# Nanobody recognition of a superinfection exclusion protein

The target was the superinfection exclusion protein of Alkanindiges hydrocarboniclasticus.

Target sequence: MTGSKPDNNTAINNQAGNFKNPLRVWWIPQFPMDEPFYVAVNTVEEGRLIMDTLAKYDIFQFENRIKPDYSNAGGLEEFEDGEWHEWQNEEGDTIDDLLRAEAGV

Starting nanobody, numbered sequentially along the chain: QVQLVESGGGLVQAGGSLRLSCAASGNIFDYSIVGWYRQTPGSQRELVATILLRRGSDAGNTNYVDSVKGRFTISGDNAKNTVYLQMSSLKPEDTAVYYCNLLDLSGGPSKMKKYWGQGTQVTVSS

Modelled complex:
Amino acid sequence: MTGSKPDNNTAINNQAGNFKNPLRVWWIPQFPMDEPFYVAVNTVEEGRLIMDTLAKYDIFQFENRIKPDYSNAGGLEEFEDGEWHEWQNEEGDTIDDLLRAEAGV
Amino acid sequence: QVQLVESGGGLVQAGGSLRLSCAASGNIFDYSIVGWYRQTPGSQRELVATILLRRGSDAGNTNYVDSVKGRFTISGDNAKNTVYLQMSSLKPEDTAVYYCNLLDLSGGPSKMKKYWGQGTQVTVSS
Repeated sequence: MTGSKPDNNTAINNQAGNFKNPLRVWWIPQFPMDEPFYVAVNTVEEGRLIMDTLAKYDIFQFENRIKPDYSNAGGLEEFEDGEWHEWQNEEGDTIDDLLRAEAGV
Repeated sequence: QVQLVESGGGLVQAGGSLRLSCAASGNIFDYSIVGWYRQTPGSQRELVATILLRRGSDAGNTNYVDSVKGRFTISGDNAKNTVYLQMSSLKPEDTAVYYCNLLDLSGGPSKMKKYWGQGTQVTVSS
């Protein structure tokens, strides 16, 4: 059985044969903020898990009166050609589009 | 540099309605977060509602503080480059100066730019 050949040109992703652009979640838990909270992730699925967790933690904080509301936004970015851009799949869907489709909206 | 102009404030009796407008001088429907805040004298500004705007859509993800849920609605109008706050069932405790805030994300969240309007007074009499 043959798999993809390793690519040795990036230190960010050392998975055998699969070198990917870096990914990160950005998250704004409550407005206004000066900078987003960032979480580096290795896969889109890790990004989805992190976003779901942050949303649930915002709800937890609100329900336990740690904060007066939870007014958040977030997304997934991909680092390409020296800049961070909104991640999109091959069909142009963002992570929000995929999450919305899963929820039936 | 984006300028934000709030309008639509005024005096209204309890139970009444007002619609606030936040008109922007630059395109805010590509990728931005617009929020309404309110402030009474001697207090910090508090969040009222937000809308995430992207890709030219009038619709976006919205959030509200509990005290206004079911009474206030935030919405966008891309054709007018404007965000609205529809306020219904107004209470005297809604009395405040209301400010529009823009987080411009068009260059990505790491390059976001923040803008405030000058505010519009809402006064709800009993």

All structures and outcomes were computed predictions, and none was measured in a laboratory.

## The CDR loops against the target's strands and F31 loop

Trial 1 combined Y31D/R54M and gave a predicted loss. In the starting nanobody, Y31 of CDR1 lay against target W26, and R54 of CDR2 formed a salt bridge with target E86. The variant could not be placed reliably on the target. Removing a ring and a positive charge while adding a carboxylate plausibly suited this acidic surface poorly, although the two effects could not be separated.

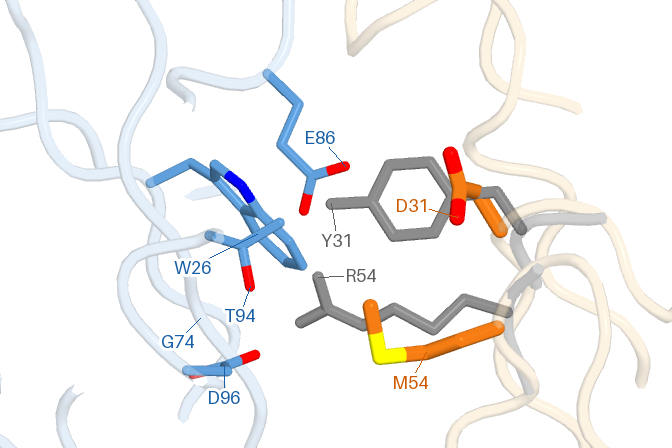
Y31D/R54M laid onto the earlier pose near target W26, E86 and D96, with old side chains gray, new ones orange and target residues blue. The close-ups each come from a single predicted structure, whose polar contacts are dashed; only those that persist from model to model count as bonds in the text.

Trial 2, N101V in CDR3, improved predicted binding. The asparagine had only grazed target P32, whereas valine rested against both F31 and P32, and binder L103 also gained contact with P32. A compact nonpolar side chain probably matched these two rings better than a polar amide, which is costly to remove from water. N101V entered the parent sequence, the best design so far.

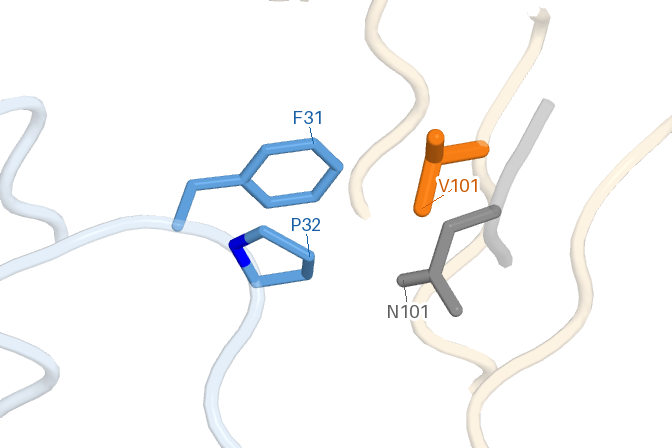
N101V beside target F31 and P32.

In trial 3, P109R brought a large predicted loss. The CDR3 proline had sat against target W26 and E77, and with arginine the model found no dependable binding arrangement. A nearby glutamate might seem to invite a positive charge, but the site may have lacked room for so long a side chain.

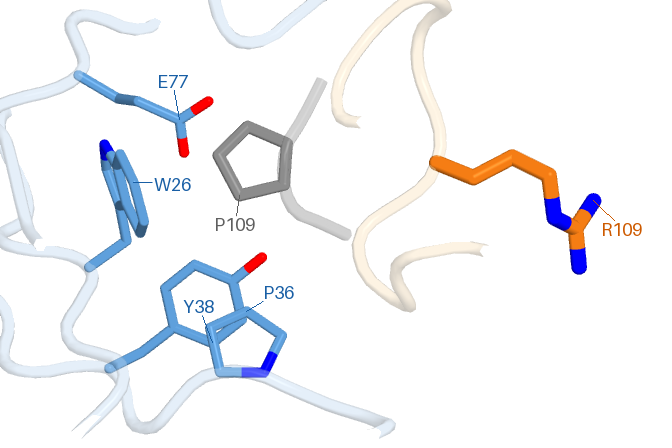
P109R laid onto the earlier pose, with target W26, P36, Y38 and E77.

Trial 4, R54K/L105F, ranked lower than the parent sequence. Binder R54 had formed salt bridges with target E86 and D96 and a hydrogen bond to T94. Lysine kept the links to E86 and T94 but lost D96, perhaps because its ammonium group spans less than arginine's broad guanidinium. In CDR3, F105 lay against target W26 and I28, where leucine had only brushed W26, and binder N63 gained a hydrogen bond to the backbone of target N72. These additions did not yield a net benefit, and either mutation could have been responsible.

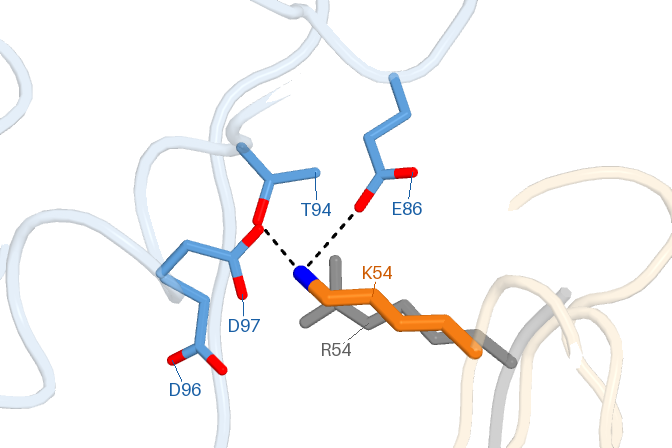
R54K among target E86, T94, D96 and D97.

M112V, in trial 5, was predicted to weaken binding. This CDR3 methionine had stretched across target I28, E35 and P36. The variant's placement was uncertain, but a short, branched valine would probably cover that surface less well than a long, flexible chain.

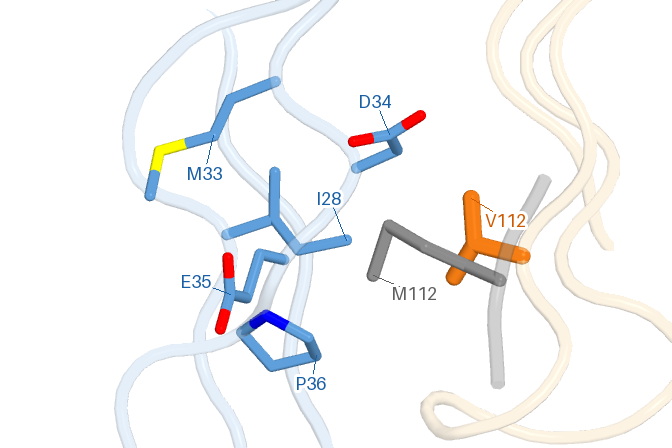
M112V near target I28, D34, E35 and P36.

Trial 6 paired R54K/M112F, and predicted binding was greatly reduced. The mutations altered the arginine that bridged target E86 and D96 and the methionine beside target I28, E35 and P36. No trustworthy complex emerged. Since R54K had also appeared in the milder loss of trial 4, the rigid ring at binder position 112 was a reasonable suspect, though it was never tested alone.

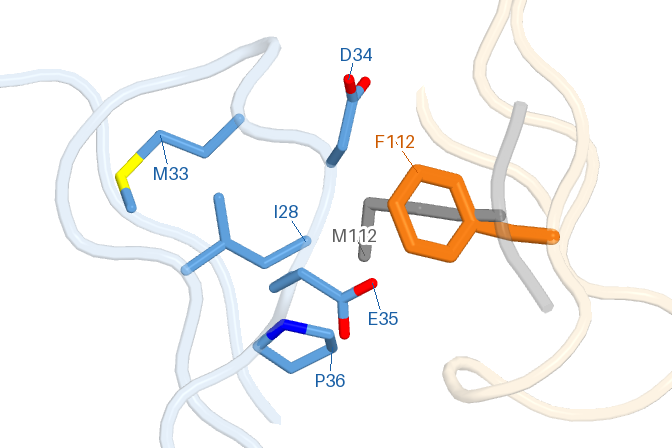
M112F near target I28, D34, E35 and P36.

With I33L/L103Y, trial 7 produced a predicted loss. Binder I33 in CDR1 and L103 in CDR3 had both contacted target F31, with L103 also reaching P32. The new contacts could not be assigned. Shifted branching or added aromatic bulk may have spoiled the fit around the target's phenyl ring.

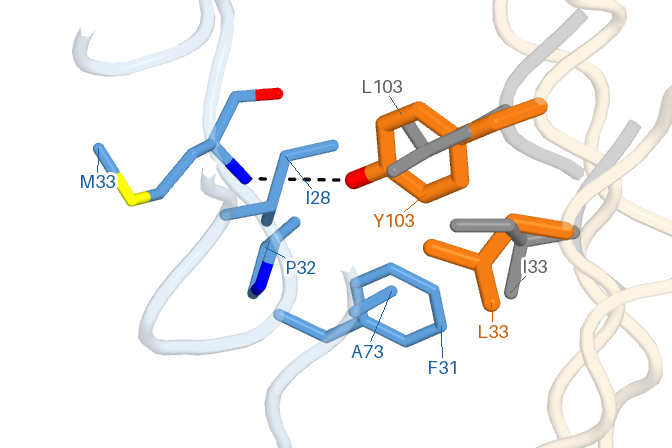
I33L/L103Y with target I28, F31, P32 and A73.

## The acidic patch beside CDR2

Trial 8 introduced R55K and left predicted binding essentially unchanged. Binder R55 had formed salt bridges with target E86 and D97, while lysine made no lasting contact. Those bridges therefore seemed to contribute little, as often happens when water competes for charged groups. The parent sequence kept its arginine.

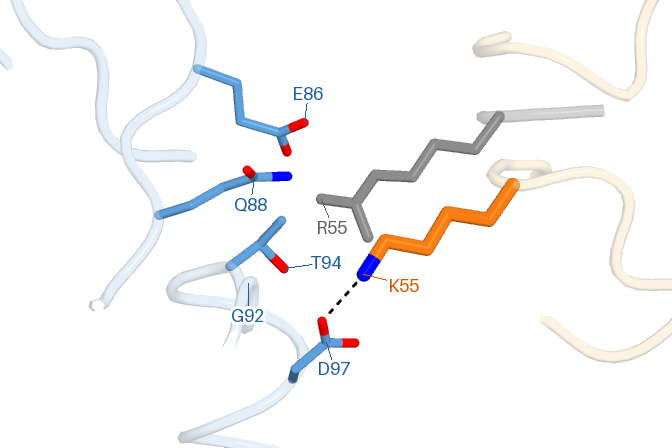
R55K near target E86, T94 and D97.

## The surfaces around target W26, F31 and P32

Y31V/V101W ranked far lower in trial 9. Binder Y31 had been only marginally in contact with target W26 and E86, but V101 had fitted against target F31 and P32. The variant had no well-defined position on the target. Crowding by the large indole was a plausible cause, although losing the tyrosine may also have mattered.

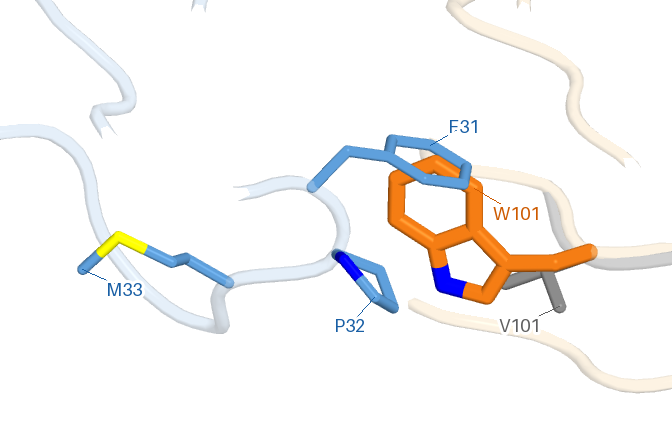
V101W laid onto the earlier pose beside target F31, P32 and M33.

Trial 10 made two CDR3 mutations, P109L/K114N, and was predicted to weaken binding sharply. Binder P109 had rested on target W26 and E77, while K114 had touched target P32 and formed a salt bridge with D34. Without a credible model of the new complex, the contacts could not show which mutation did the damage.

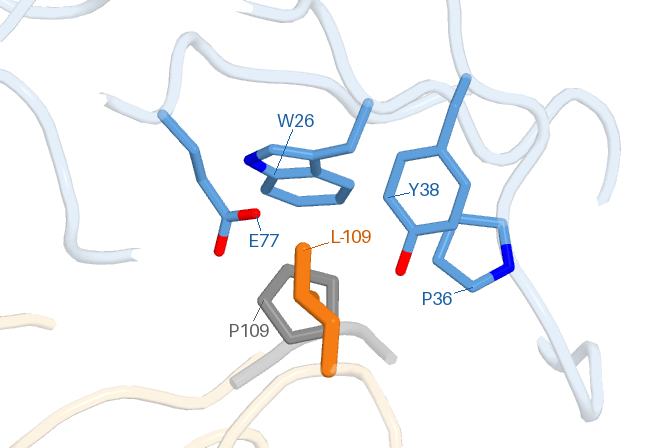
P109L with target W26, P36, Y38 and E77.

In trial 11, P109S gave a predicted gain. Where proline had simply leaned on target W26 and E77, serine hydrogen-bonded to target R24, Y38 and E77 and lay against W26 and Y38. Its backbone also bonded to E77. Serine offers a small hydroxyl and the backbone NH that proline lacks, both of which apparently suited this polar cluster. Elsewhere, binder M112 reached target W26 and binder L103 reached target D34, while binder K114 traded its salt bridge with D34 for simple contact. P109S joined N101V in the parent sequence.

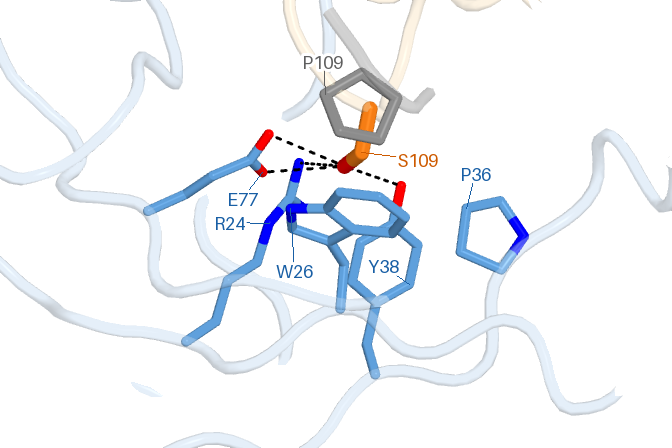
P109S among target R24, W26, Y38 and E77.

Trial 12, G35I in CDR1, greatly reduced predicted binding. Glycine had scarcely met target F31. Isoleucine contacted the ring directly, but the nanobody moved: its framework Y37 lost both packing and a hydrogen bond to the F31 backbone, and its V101 parted from F31. New hydrogen bonds from binder Y31 to target W26 and E77 did not compensate. The absence of a side chain at position 35 probably left space that the target's ring needed.

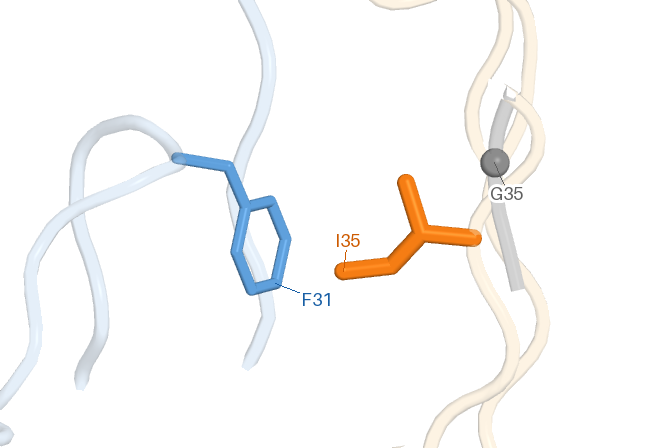
G35I beside target F31.

The CDR3 pair V101M/S110Q ranked lower in trial 13. Binder Q110 hydrogen-bonded to target R24, which serine had only skimmed, but M101 gave up valine's contacts with target F31 and P32. Binder Y37 lost its bond to the F31 backbone, and binder L103 left P32, although binder K114 gained a bond to the P32 backbone and a salt bridge with target D34. This rearrangement suggested, without isolating the cause, that methionine fitted less well than valine.

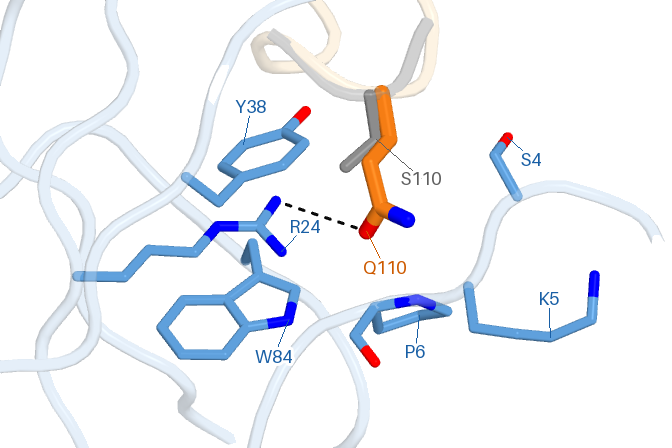
S110Q near target R24, Y38 and W84.

Trial 14 combined T50V/K114N, and predicted binding improved. In CDR2, valine kept threonine's contact with target F31 while replacing a hydroxyl with a methyl group. Binder K114 had merely lain against target P32 and D34; asparagine stayed against P32, hydrogen-bonded to its backbone, and bonded to D34 through both side chain and backbone. Binder Y37 gained a hydrogen bond to target Q30, while binder L103 lost touch with P32.

Either the more nonpolar surface or the short amide's bonds could have supplied the benefit, and both mutations passed into the parent sequence. The presence of K114N here also made P109L the likelier culprit in trial 10, although the surrounding sequences differed.

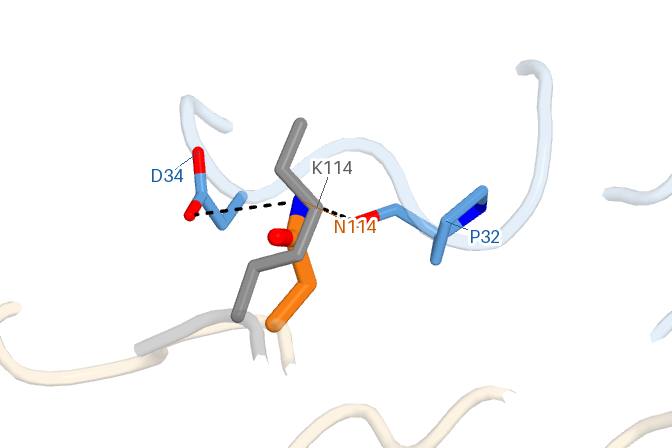
K114N beside target P32 and D34.

## CDR3 and its neighbours

S109K, in trial 15, caused a large predicted loss. It removed the binder hydroxyl from among target R24, Y38 and E77, and the resulting complex was too uncertain to interpret. Together with the arginine and leucine variants, it suggested that this site accepted small residues and that a charge complementary to E77 was no substitute for fit.

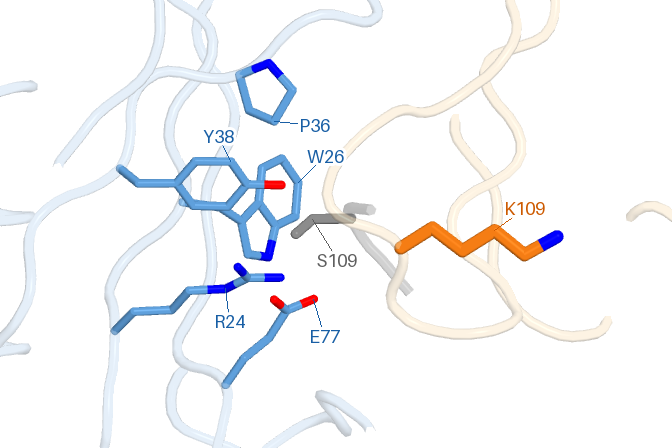
S109K laid onto the earlier pose, with target R24, W26, Y38 and E77.

Trial 16, L102N, ranked far below the parent sequence. The leucine had made only glancing contact with target F31, and asparagine made no persistent contact, so direct interactions did not explain the size of the effect. Elsewhere, binder Y37 lost its bond to target Q30, binder L47 left target F31, and binder N114 lost its backbone bond to target D34, while binder Y31 gained a bond to target E86. Leucine may have supported the shape of the binding surface from within the nanobody.

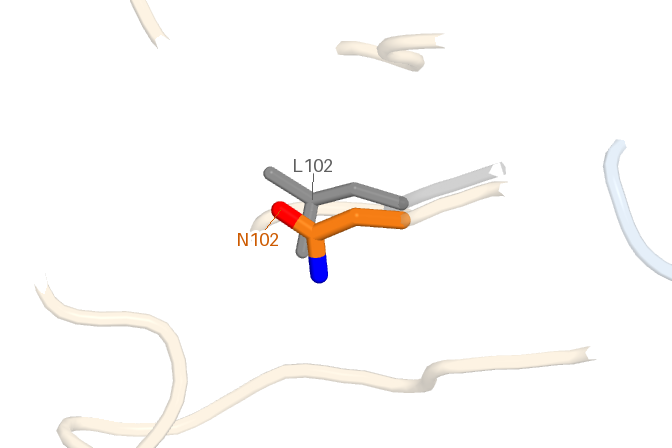
L102N, with no target residue near enough to be drawn.

In trial 17, Y31T/S110T reduced predicted binding. Binder T31 lacked the tyrosine's faint contacts with target W26, E86 and D96, while T110 preserved serine's hydrogen bond to target R24. Binder N114 again lost its backbone bond to target D34. Either the missing ring or the added methyl group might have disturbed the loops, but the contacts did not settle the question.

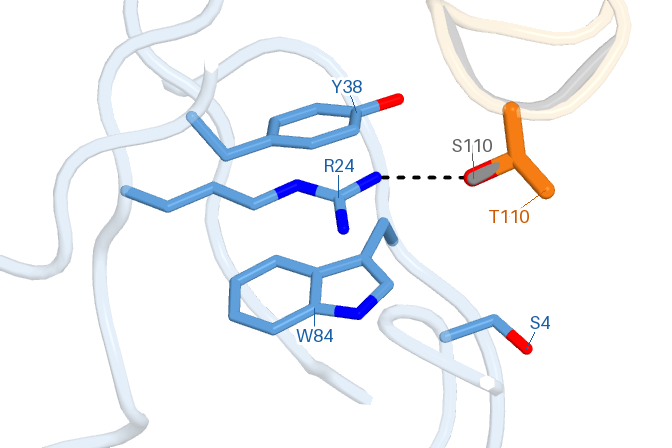
S110T near target R24, Y38 and W84.

Trial 18 introduced R55L/L103R and gave a large predicted loss. Binder L55 could not maintain the salt bridge to target D97. Binder R103 kept leucine's contacts with target F31 and D34, reached I28, and hydrogen-bonded to the backbones of M33 and D34. Binder I33, R54 and N63 gained contacts too, but binder L47, S110 and N114 lost, respectively, packing with target F31, the bond to R24 and packing with P32. Because the bridges at position 55 had seemed dispensable in trial 8, a charge beside target F31 was the more likely liability, though this was not isolated.

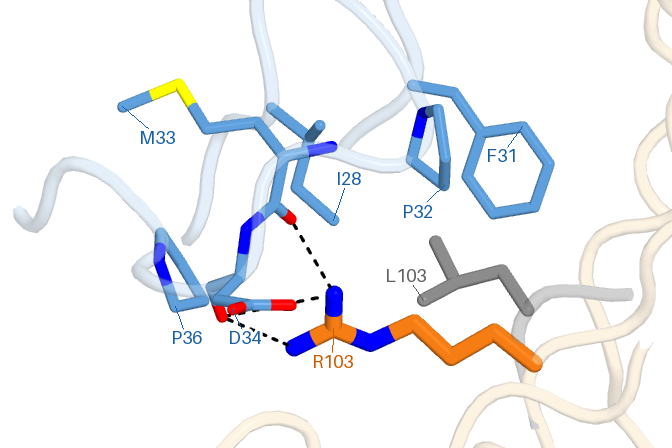
L103R among target I28, F31, M33 and D34.

## What the target wants from a binder

The best design carried T50V/N101V/P109S/K114N and ranked far higher than the starting nanobody, with a confidently predicted interface.

Final sequence: QVQLVESGGGLVQAGGSLRLSCAASGNIFDYSIVGWYRQTPGSQRELVAVILLRRGSDAGNTNYVDSVKGRFTISGDNAKNTVYLQMSSLKPEDTAVYYCVLLDLSGGSSKMKNYWGQGTQVTVSS

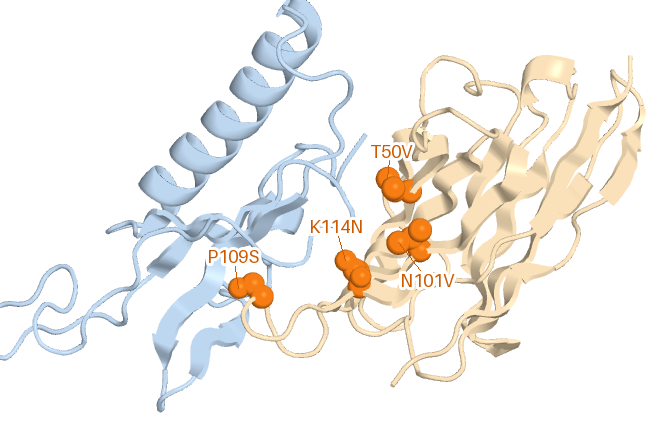
The whole final complex, with the target pale blue, the binder pale orange and the side chains changed by T50V/N101V/P109S/K114N as orange spheres.

The predictions favored a close, largely nonpolar enclosure for target F31 and P32, formed by binder I33, Y37, L47, V50, V101, L103 and W116. Binder G35 appeared to leave the necessary room, and L102 to give indirect support. Around this core, they favored neutral hydrogen-bonding residues on the binder: serine at 109 for target R24, Y38 and E77, and asparagine at 114, which gained only in the company of V50, for target P32 and D34. Flexible M112 and the doubly bridging R54 were worth retaining in the binder, whereas R55 tolerated lysine.

The predictions disfavored bulk at binder position 35, long side chains at 109, valine at 112 and asparagine at 102. Less certainly, because the evidence came from paired mutations, they also disfavored larger residues at 101 and 103 and replacement of Y31. New contacts did not rescue variants that loosened the nanobody's modelled hold on target F31.